Designing a minibinder against a MobA-like NTP transferase domain

A tryptophan on one of the target's helices anchors this site, with a small nonpolar patch to one side and a cluster of charged residues to the other. The target is a MobA-like NTP transferase domain-containing protein from a Myxococcales bacterium, and the binder is a helical protein of 65 residues. All structures here are computed, and every effect on binding reflects a prediction model's assessment of the interface, not a measurement.

Target: MECPFSMRSILLAGGQSRRFGEPKALILKGNNPLVVDRYRMLQEIDPNPMILAGQIAHKIRAHLPEAEIIEDSQQGPAAAISQLPHQGLHLVMAVDMPHLDGRDLWSFLTFAEGPAILGTEPATLPCILRLPLDLRVGSSLRAQLTAQNAPHLQPADVSTTRLIQFNTKAAWKALIPP

Starting binder: MDPLKFFRKIVKKYKKNKEFAKAHRDITFDLLLYIKENPDKSDDDYIDEFDKLFEEYLKKEKEKK

Here is the predicted structure of the unmutated complex.
Amino acid sequence: MECPFSMRSILLAGGQSRRFGEPKALILKGNNPLVVDRYRMLQEIDPNPMILAGQIAHKIRAHLPEAEIIEDSQQGPAAAISQLPHQGLHLVMAVDMPHLDGRDLWSFLTFAEGPAILGTEPATLPCILRLPLDLRVGSSLRAQLTAQNAPHLQPADVSTTRLIQFNTKAAWKALIPP
Amino acid sequence: MDPLKFFRKIVKKYKKNKEFAKAHRDITFDLLLYIKENPDKSDDDYIDEFDKLFEEYLKKEKEKK
């Protein structure tokens, strides 16, 4: 029998990163693209993470041929997620928190009682969302989280230092020194 | 059954415990690893393992102080 836990996760690996200048998902963390590192981390709590990829889907597929990859239609992550034939609570996270780990995410999942956002305002990710989404309430993940009354939660032992995200190469180098 | 409901029941039971709040991250993840390695054990066995993990945490924290 596969893992008995019913929650699936969605790794957001697409989207435009104007400040960073290239896809964040493909920057190397050690010998592997960041998306591979983050996918393997998610596998600690979900044996079958889904990857929502934009224009780089083919490159991600080359590194992770076993992964379920969902190609973005350029209508944003909420639109892409709304097309999935999945029900119930799902964990959603982006690649740009390189120090977040499976222990942090499991703490969040076990602490939450429904839809929720890990961290403080104005964070939207990582989050727990209930599928299917209803695009009538808005086209963004923030609108969906608001409609689901998702609170911000910060379990005491999930350090804010591990929630730090990067948006520039300088910030990346500060988080992952050579 | 939803296994996450099992973990949430345990967490809810201890949510006012200040020592558990400091160890929540490690104890619940270590229990998850135990369950993955022991998928044919009972829920009672998993609860016993949780109690063991929490007692071990409390012992380690006392030794640090």

That tryptophan is Trp106, and both of the binder's contact helices rest against it. The first helix also covers the target's Thr110 and Phe111, while the second reaches its Asp101, Arg103, Asp104 and Asp157. All mutations are in the binder, and the starting design is the first running best.

Candidate 1. Changing Leu4 to Arg and Arg25 to Phe is predicted to make binding far worse. Leu4, in the first helix, had packed against the target's Met7, Trp106, Leu109 and Thr110, while Arg25, in the second, formed salt bridges with the target's Asp101 and Asp104. The variant cannot be placed with confidence. Putting a charge on a nonpolar patch and removing one from beside acidic residues could each be responsible.

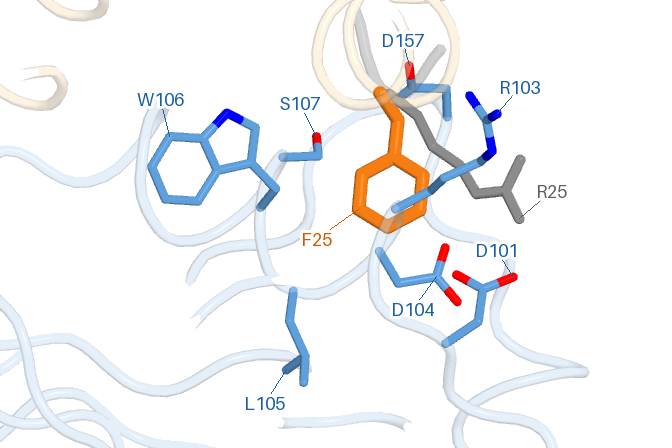
Arg25 to Phe, laid onto the earlier pose near target Asp101, Arg103 and Asp104, with the old side chain gray, the new one orange and target residues blue. Each close-up shows one of several predicted models, with close polar atoms joined by dashes; the description keeps to bonds found in a majority of the models.

Candidate 2. Ala21 to Gly with Phe29 to Leu is computed to be strongly unfavorable. Both sit in the second helix, where Ala21 only grazed the target and Phe29 lay against target Glu44, Gly102, Arg103 and Trp106. No reliable pose emerges. Leucine may fill that space poorly, and glycine may loosen the helix.

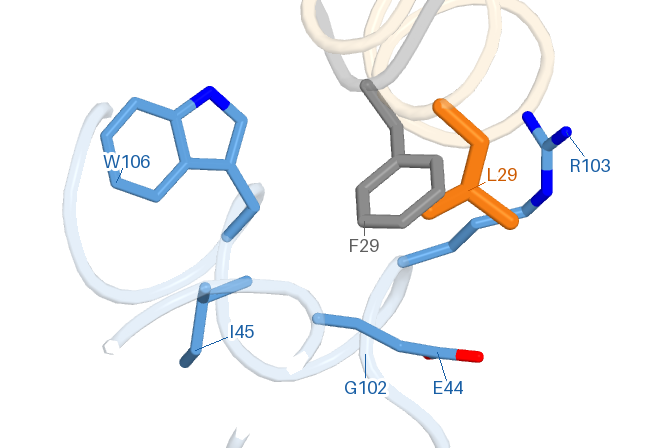
Phe29 to Leu, laid onto the earlier pose beside target Glu44, Arg103 and Trp106.

Candidate 3. Asp2 to Glu and Leu32 to Gln are predicted to be tolerated, with no clear gain, so the running best stands. In the opening loop, position 2 loses its hydrogen bond to target Ser6. In the second helix, Gln32 keeps leucine's contact with target Trp106 but loses target Phe5. Neither lost interaction appears essential.

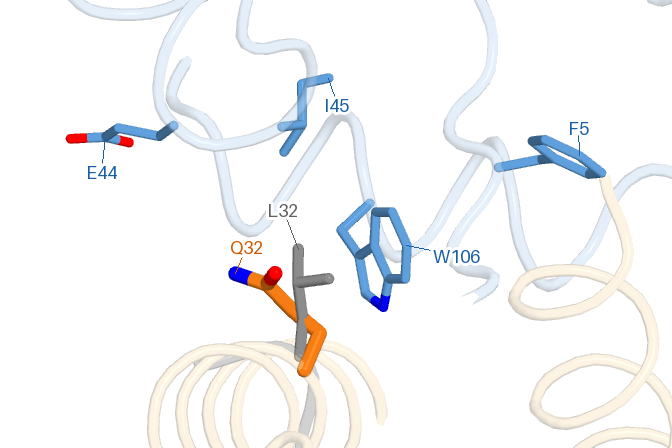
Leu32 to Gln, with target Phe5 and Trp106.

Candidate 4. With Ala21 to Met and Phe29 to Trp, the design is predicted to bind much more tightly and becomes the running best. Methionine reaches the target's Phe111, which alanine did not. Tryptophan retains the phenylalanine's neighbors and adds target Ile45. The extra nonpolar packing plausibly outweighs a lost salt bridge between binder Asp30 and target Arg103, although the share due to each mutation is unknown.

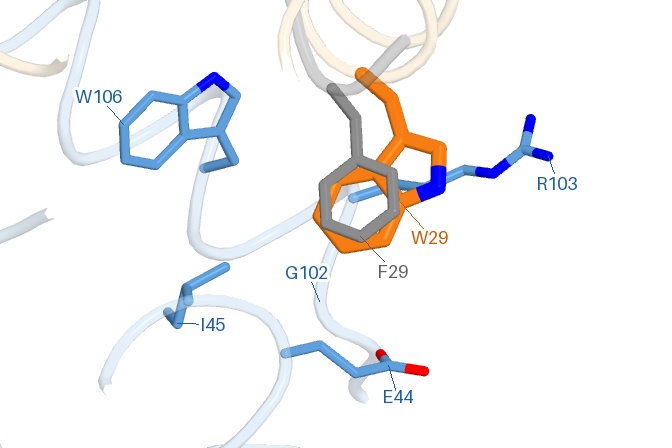
Phe29 to Trp, among target Glu44, Ile45, Gly102, Arg103 and Trp106.

Candidate 5. Arg8 to Met together with Met21 to Asn is predicted to be severely damaging. From the first helix, Arg8 had hydrogen bonded to the backbone of target Leu109 and Ala112, where a target helix ends. Such exposed carbonyls suit a positive hydrogen bond donor, and methionine keeps only the packing against target Thr110. The shorter, polar Asn21 merely brushes target Phe111. Either loss could matter.

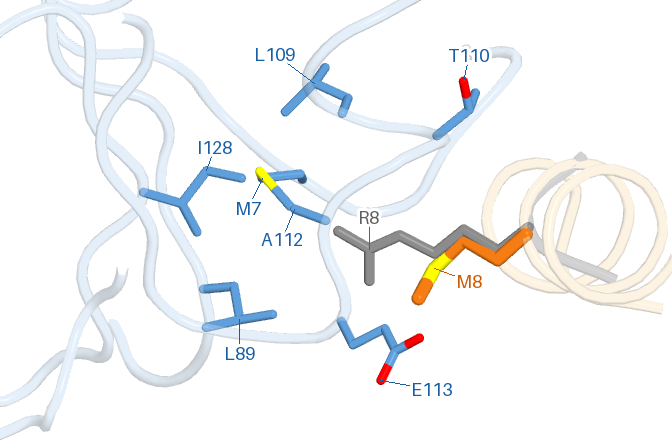
Arg8 to Met, near target Leu109, Thr110 and Ala112.

Candidate 6. A design carrying Arg8 to Phe and Val11 to His is predicted to bind far more weakly. Phe8 lies against target Cys3, Thr110 and Glu113 but cannot make arginine's backbone hydrogen bonds. One turn along, His11 keeps valine's contact with target Phe111, loses Thr110 and hydrogen bonds to Glu113, whose salt bridge with binder Lys15 disappears. The new contacts seem to be poor substitutes for the old.

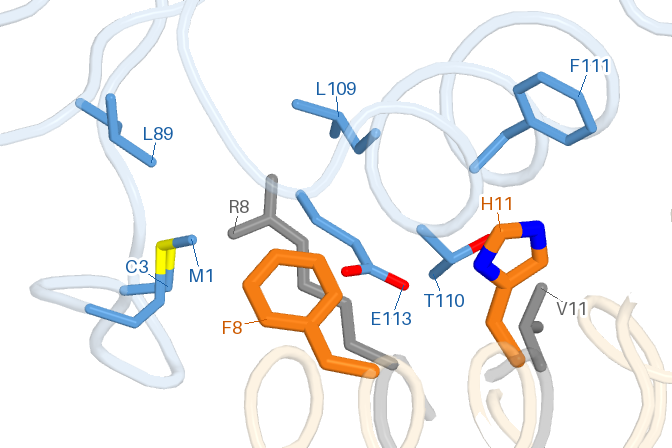
Arg8 to Phe and Val11 to His, with target Thr110, Phe111 and Glu113.

Candidate 7. Phe7 to Trp and Lys36 to Arg are computed to be highly unfavorable. Position 7, in the first helix, still packs on target Trp106 and Thr110, and position 36, in the second, still hydrogen bonds to the backbone of target Glu44. The contacts do not explain the decline, though the larger ring may be hard to accommodate.

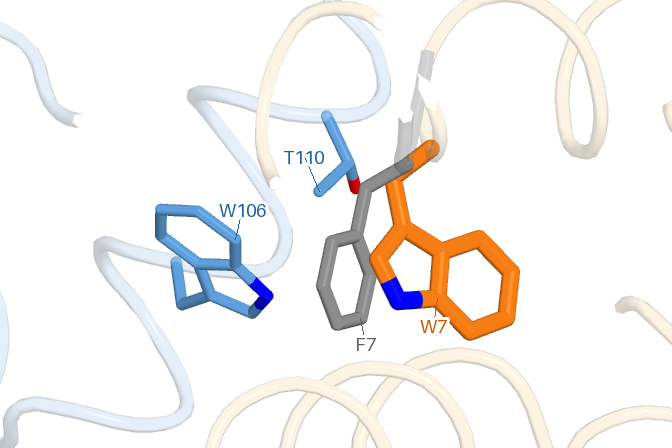
Phe7 to Trp, beside target Trp106 and Thr110.

Candidate 8. Mutating Val11 to Tyr and Ala23 to Gln is predicted to make binding much worse. Tyr11 touches target Phe111 but no longer Thr110, and Gln23, in the second helix, gives up alanine's faint contact with target Asp157. Binder Lys15 loses its salt bridge to target Glu113, and binder Thr28 its backbone hydrogen bond with target Trp106. A bulky ring at position 11 may disturb how both helices sit.

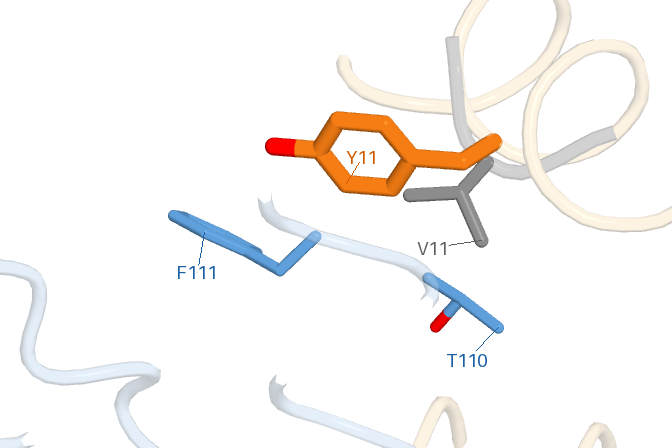
Val11 to Tyr, beside target Thr110 and Phe111.

Candidate 9. The pair His24 to Leu and Trp29 to Phe is predicted to be very damaging. Leu24, in the second helix, packs on target Ser107 and Phe111 but cannot form histidine's hydrogen bonds to Ser107 and Thr110. Phe29 touches the same residues as tryptophan did, and binder Asp30 regains its salt bridge to target Arg103. The missing hydrogen bonds are a likely cause, but the smaller ring may contribute.

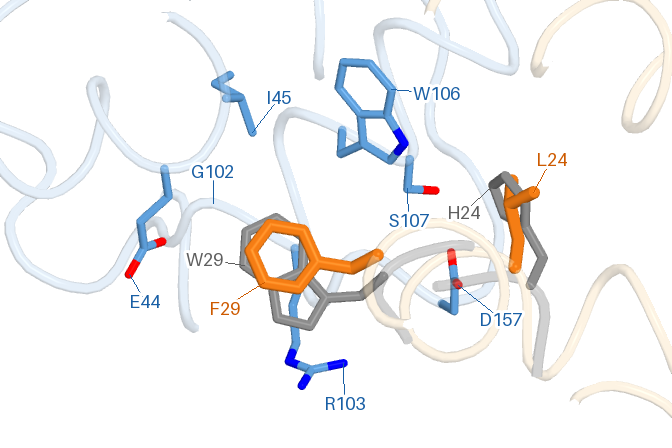
Trp29 to Phe and His24 to Leu, with target Arg103, Trp106, Ser107 and Asp157.

Candidate 10. With Phe7 to Val and Ala23 to Leu, the binder is predicted to bind better, and this becomes the running best. Valine preserves the packing on target Trp106 and Thr110, while Leu23, like alanine, scarcely meets target Asp157. With the partners unchanged, the reason is uncertain; a smaller residue at position 7 may let the helix settle more comfortably.

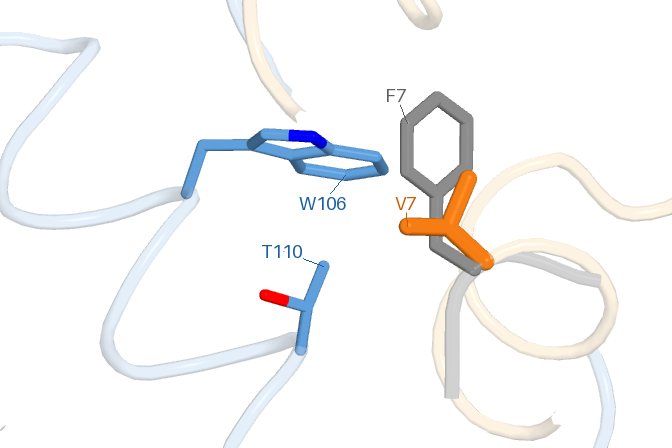
Phe7 to Val, beside target Trp106 and Thr110.

Candidate 11. Val7 to Leu and Leu32 to Phe are computed to be roughly neutral and are not carried forward. Leu7 has the same partners as valine. Phe32 reaches beyond target Trp106 to Phe5 and Ile45, while binder Lys36 loses its hydrogen bond to target Glu44. The gains and losses may offset each other.

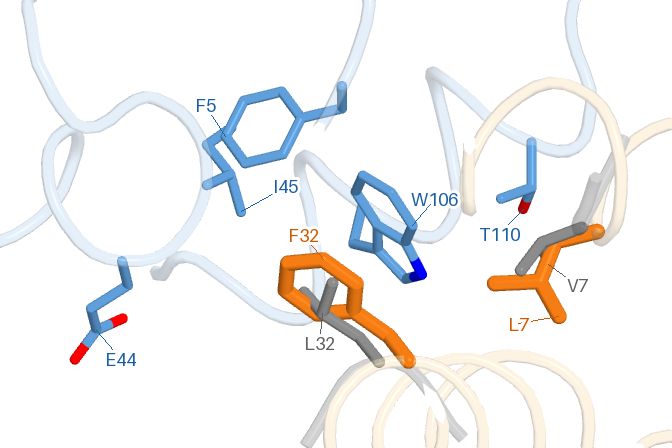
Leu32 to Phe and Val7 to Leu, with target Phe5, Ile45, Trp106 and Thr110.

Candidate 12. Val7 to Phe combined with His24 to Ala is predicted to bind far more weakly. Phe7 again meets target Trp106 and Thr110. Ala24 touches target Phe111 and makes a backbone hydrogen bond with Asp157, but histidine's bond to target Ser107 is gone, as are binder Lys15's contacts with Phe111. As in candidate 9, the result suggests a role for the histidine, though here the returning bulk at position 7 may share the blame.

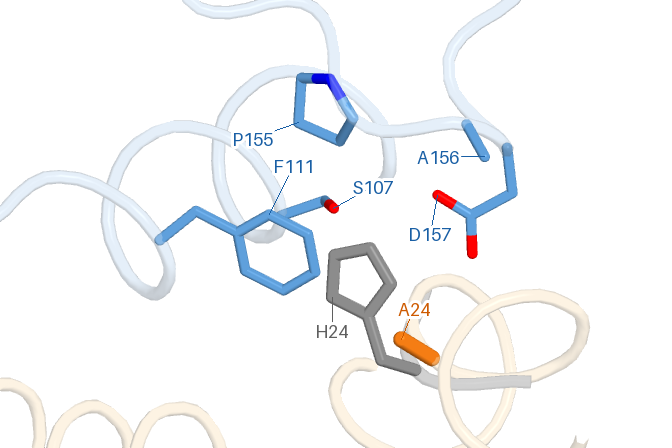
His24 to Ala, near target Ser107, Phe111 and Asp157.

Candidate 13. Asp2 to Pro and Arg25 to Glu are computed to be strongly unfavorable. Pro2 trades contact with target Ser6 for a glancing touch on target Pro4. Glu25 gains a salt bridge with target Arg103, but now brings a negative charge close to target Asp101, Asp104 and Asp157. Repulsion in place of arginine's salt bridges is the likelier explanation.

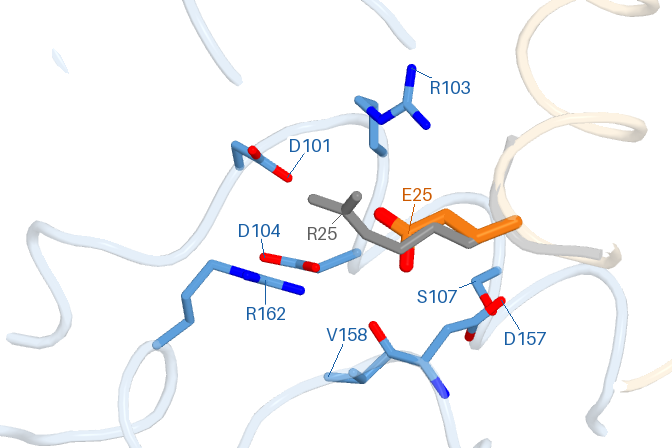
Arg25 to Glu, among target Asp101, Arg103, Asp104 and Asp157.

Candidate 14. Changing Arg8 to Asp and Arg25 to Met is predicted to give far worse binding. No dependable arrangement of the complex is found. Aspartate is ill suited to the target backbone carbonyls that Arg8 engaged, and methionine cannot form salt bridges with target Asp101 and Asp104, so both polar anchors are presumably lost.

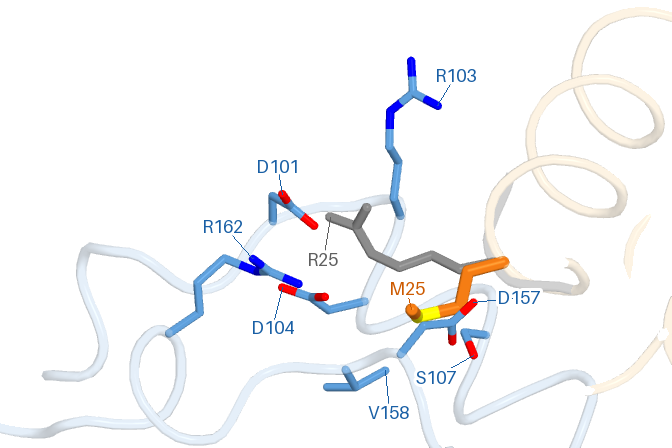
Arg25 to Met, laid onto the earlier pose near target Asp101, Arg103 and Asp104.

Candidate 15. Pro3 to Ile with Thr28 to Leu is predicted to be advantageous and becomes the running best. At the start of the first helix, Ile3 packs against target Trp106, which proline hardly reached. Leu28, in the second helix, keeps the backbone hydrogen bond with that tryptophan. Binder Met21 adds target Ala156, and binder His24 shifts its packing from target Ser107 to Phe111. Fuller cover of Trp106 may help, as may leucine's preference for helices.

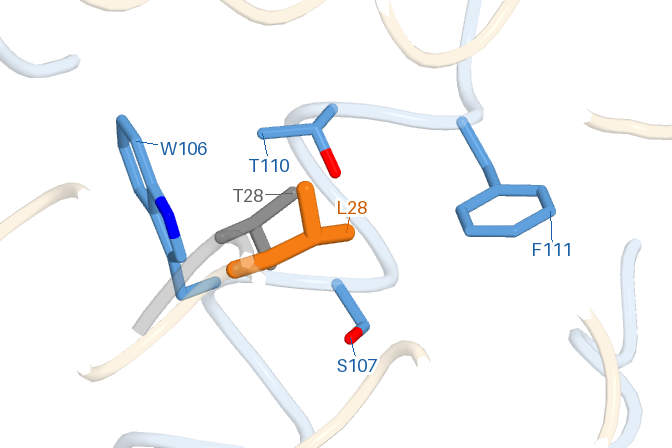
Thr28 to Leu, near target Trp106, Ser107 and Thr110.

Candidate 15 is the best design overall, with a confidently modelled interface and far better predicted binding than the start. It carries Pro3 to Ile, Phe7 to Val, Ala21 to Met, Ala23 to Leu, Thr28 to Leu and Phe29 to Trp.

Final binder: MDILKFVRKIVKKYKKNKEFMKLHRDILWDLLLYIKENPDKSDDDYIDEFDKLFEEYLKKEKEKK

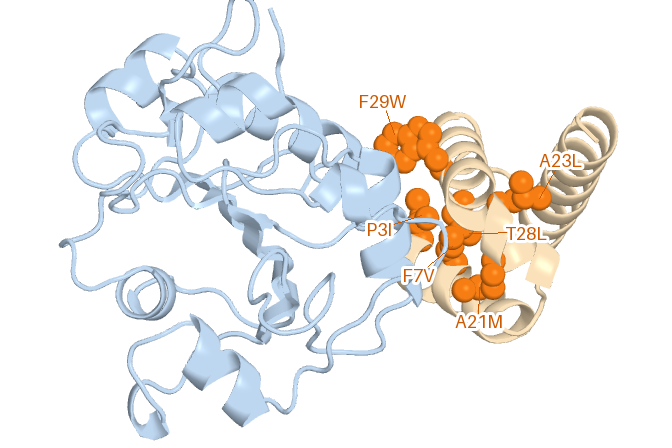
The final complex, with the target pale blue, the binder pale orange and side chains that differ from the start as orange spheres.

Because mutations came in pairs, preferences at single positions remain inferences. The predictions favor aliphatic side chains at binder positions 3, 4, 7 and 11, covering target Trp106, Thr110 and Phe111. They also favor a large aromatic at 29, beside target Ile45 and Trp106, and a long nonpolar residue at 21 that reaches target Phe111. Position 32 is more permissive.

Around this packing, the predictions favor keeping binder Arg8 for the target backbone at Leu109 and Ala112, His24 for target Ser107, and Arg25 for target Asp101 and Asp104. They argue against replacing these polar anchors, placing a negative charge at 8 or 25, or putting bulky rings at 7 and 11.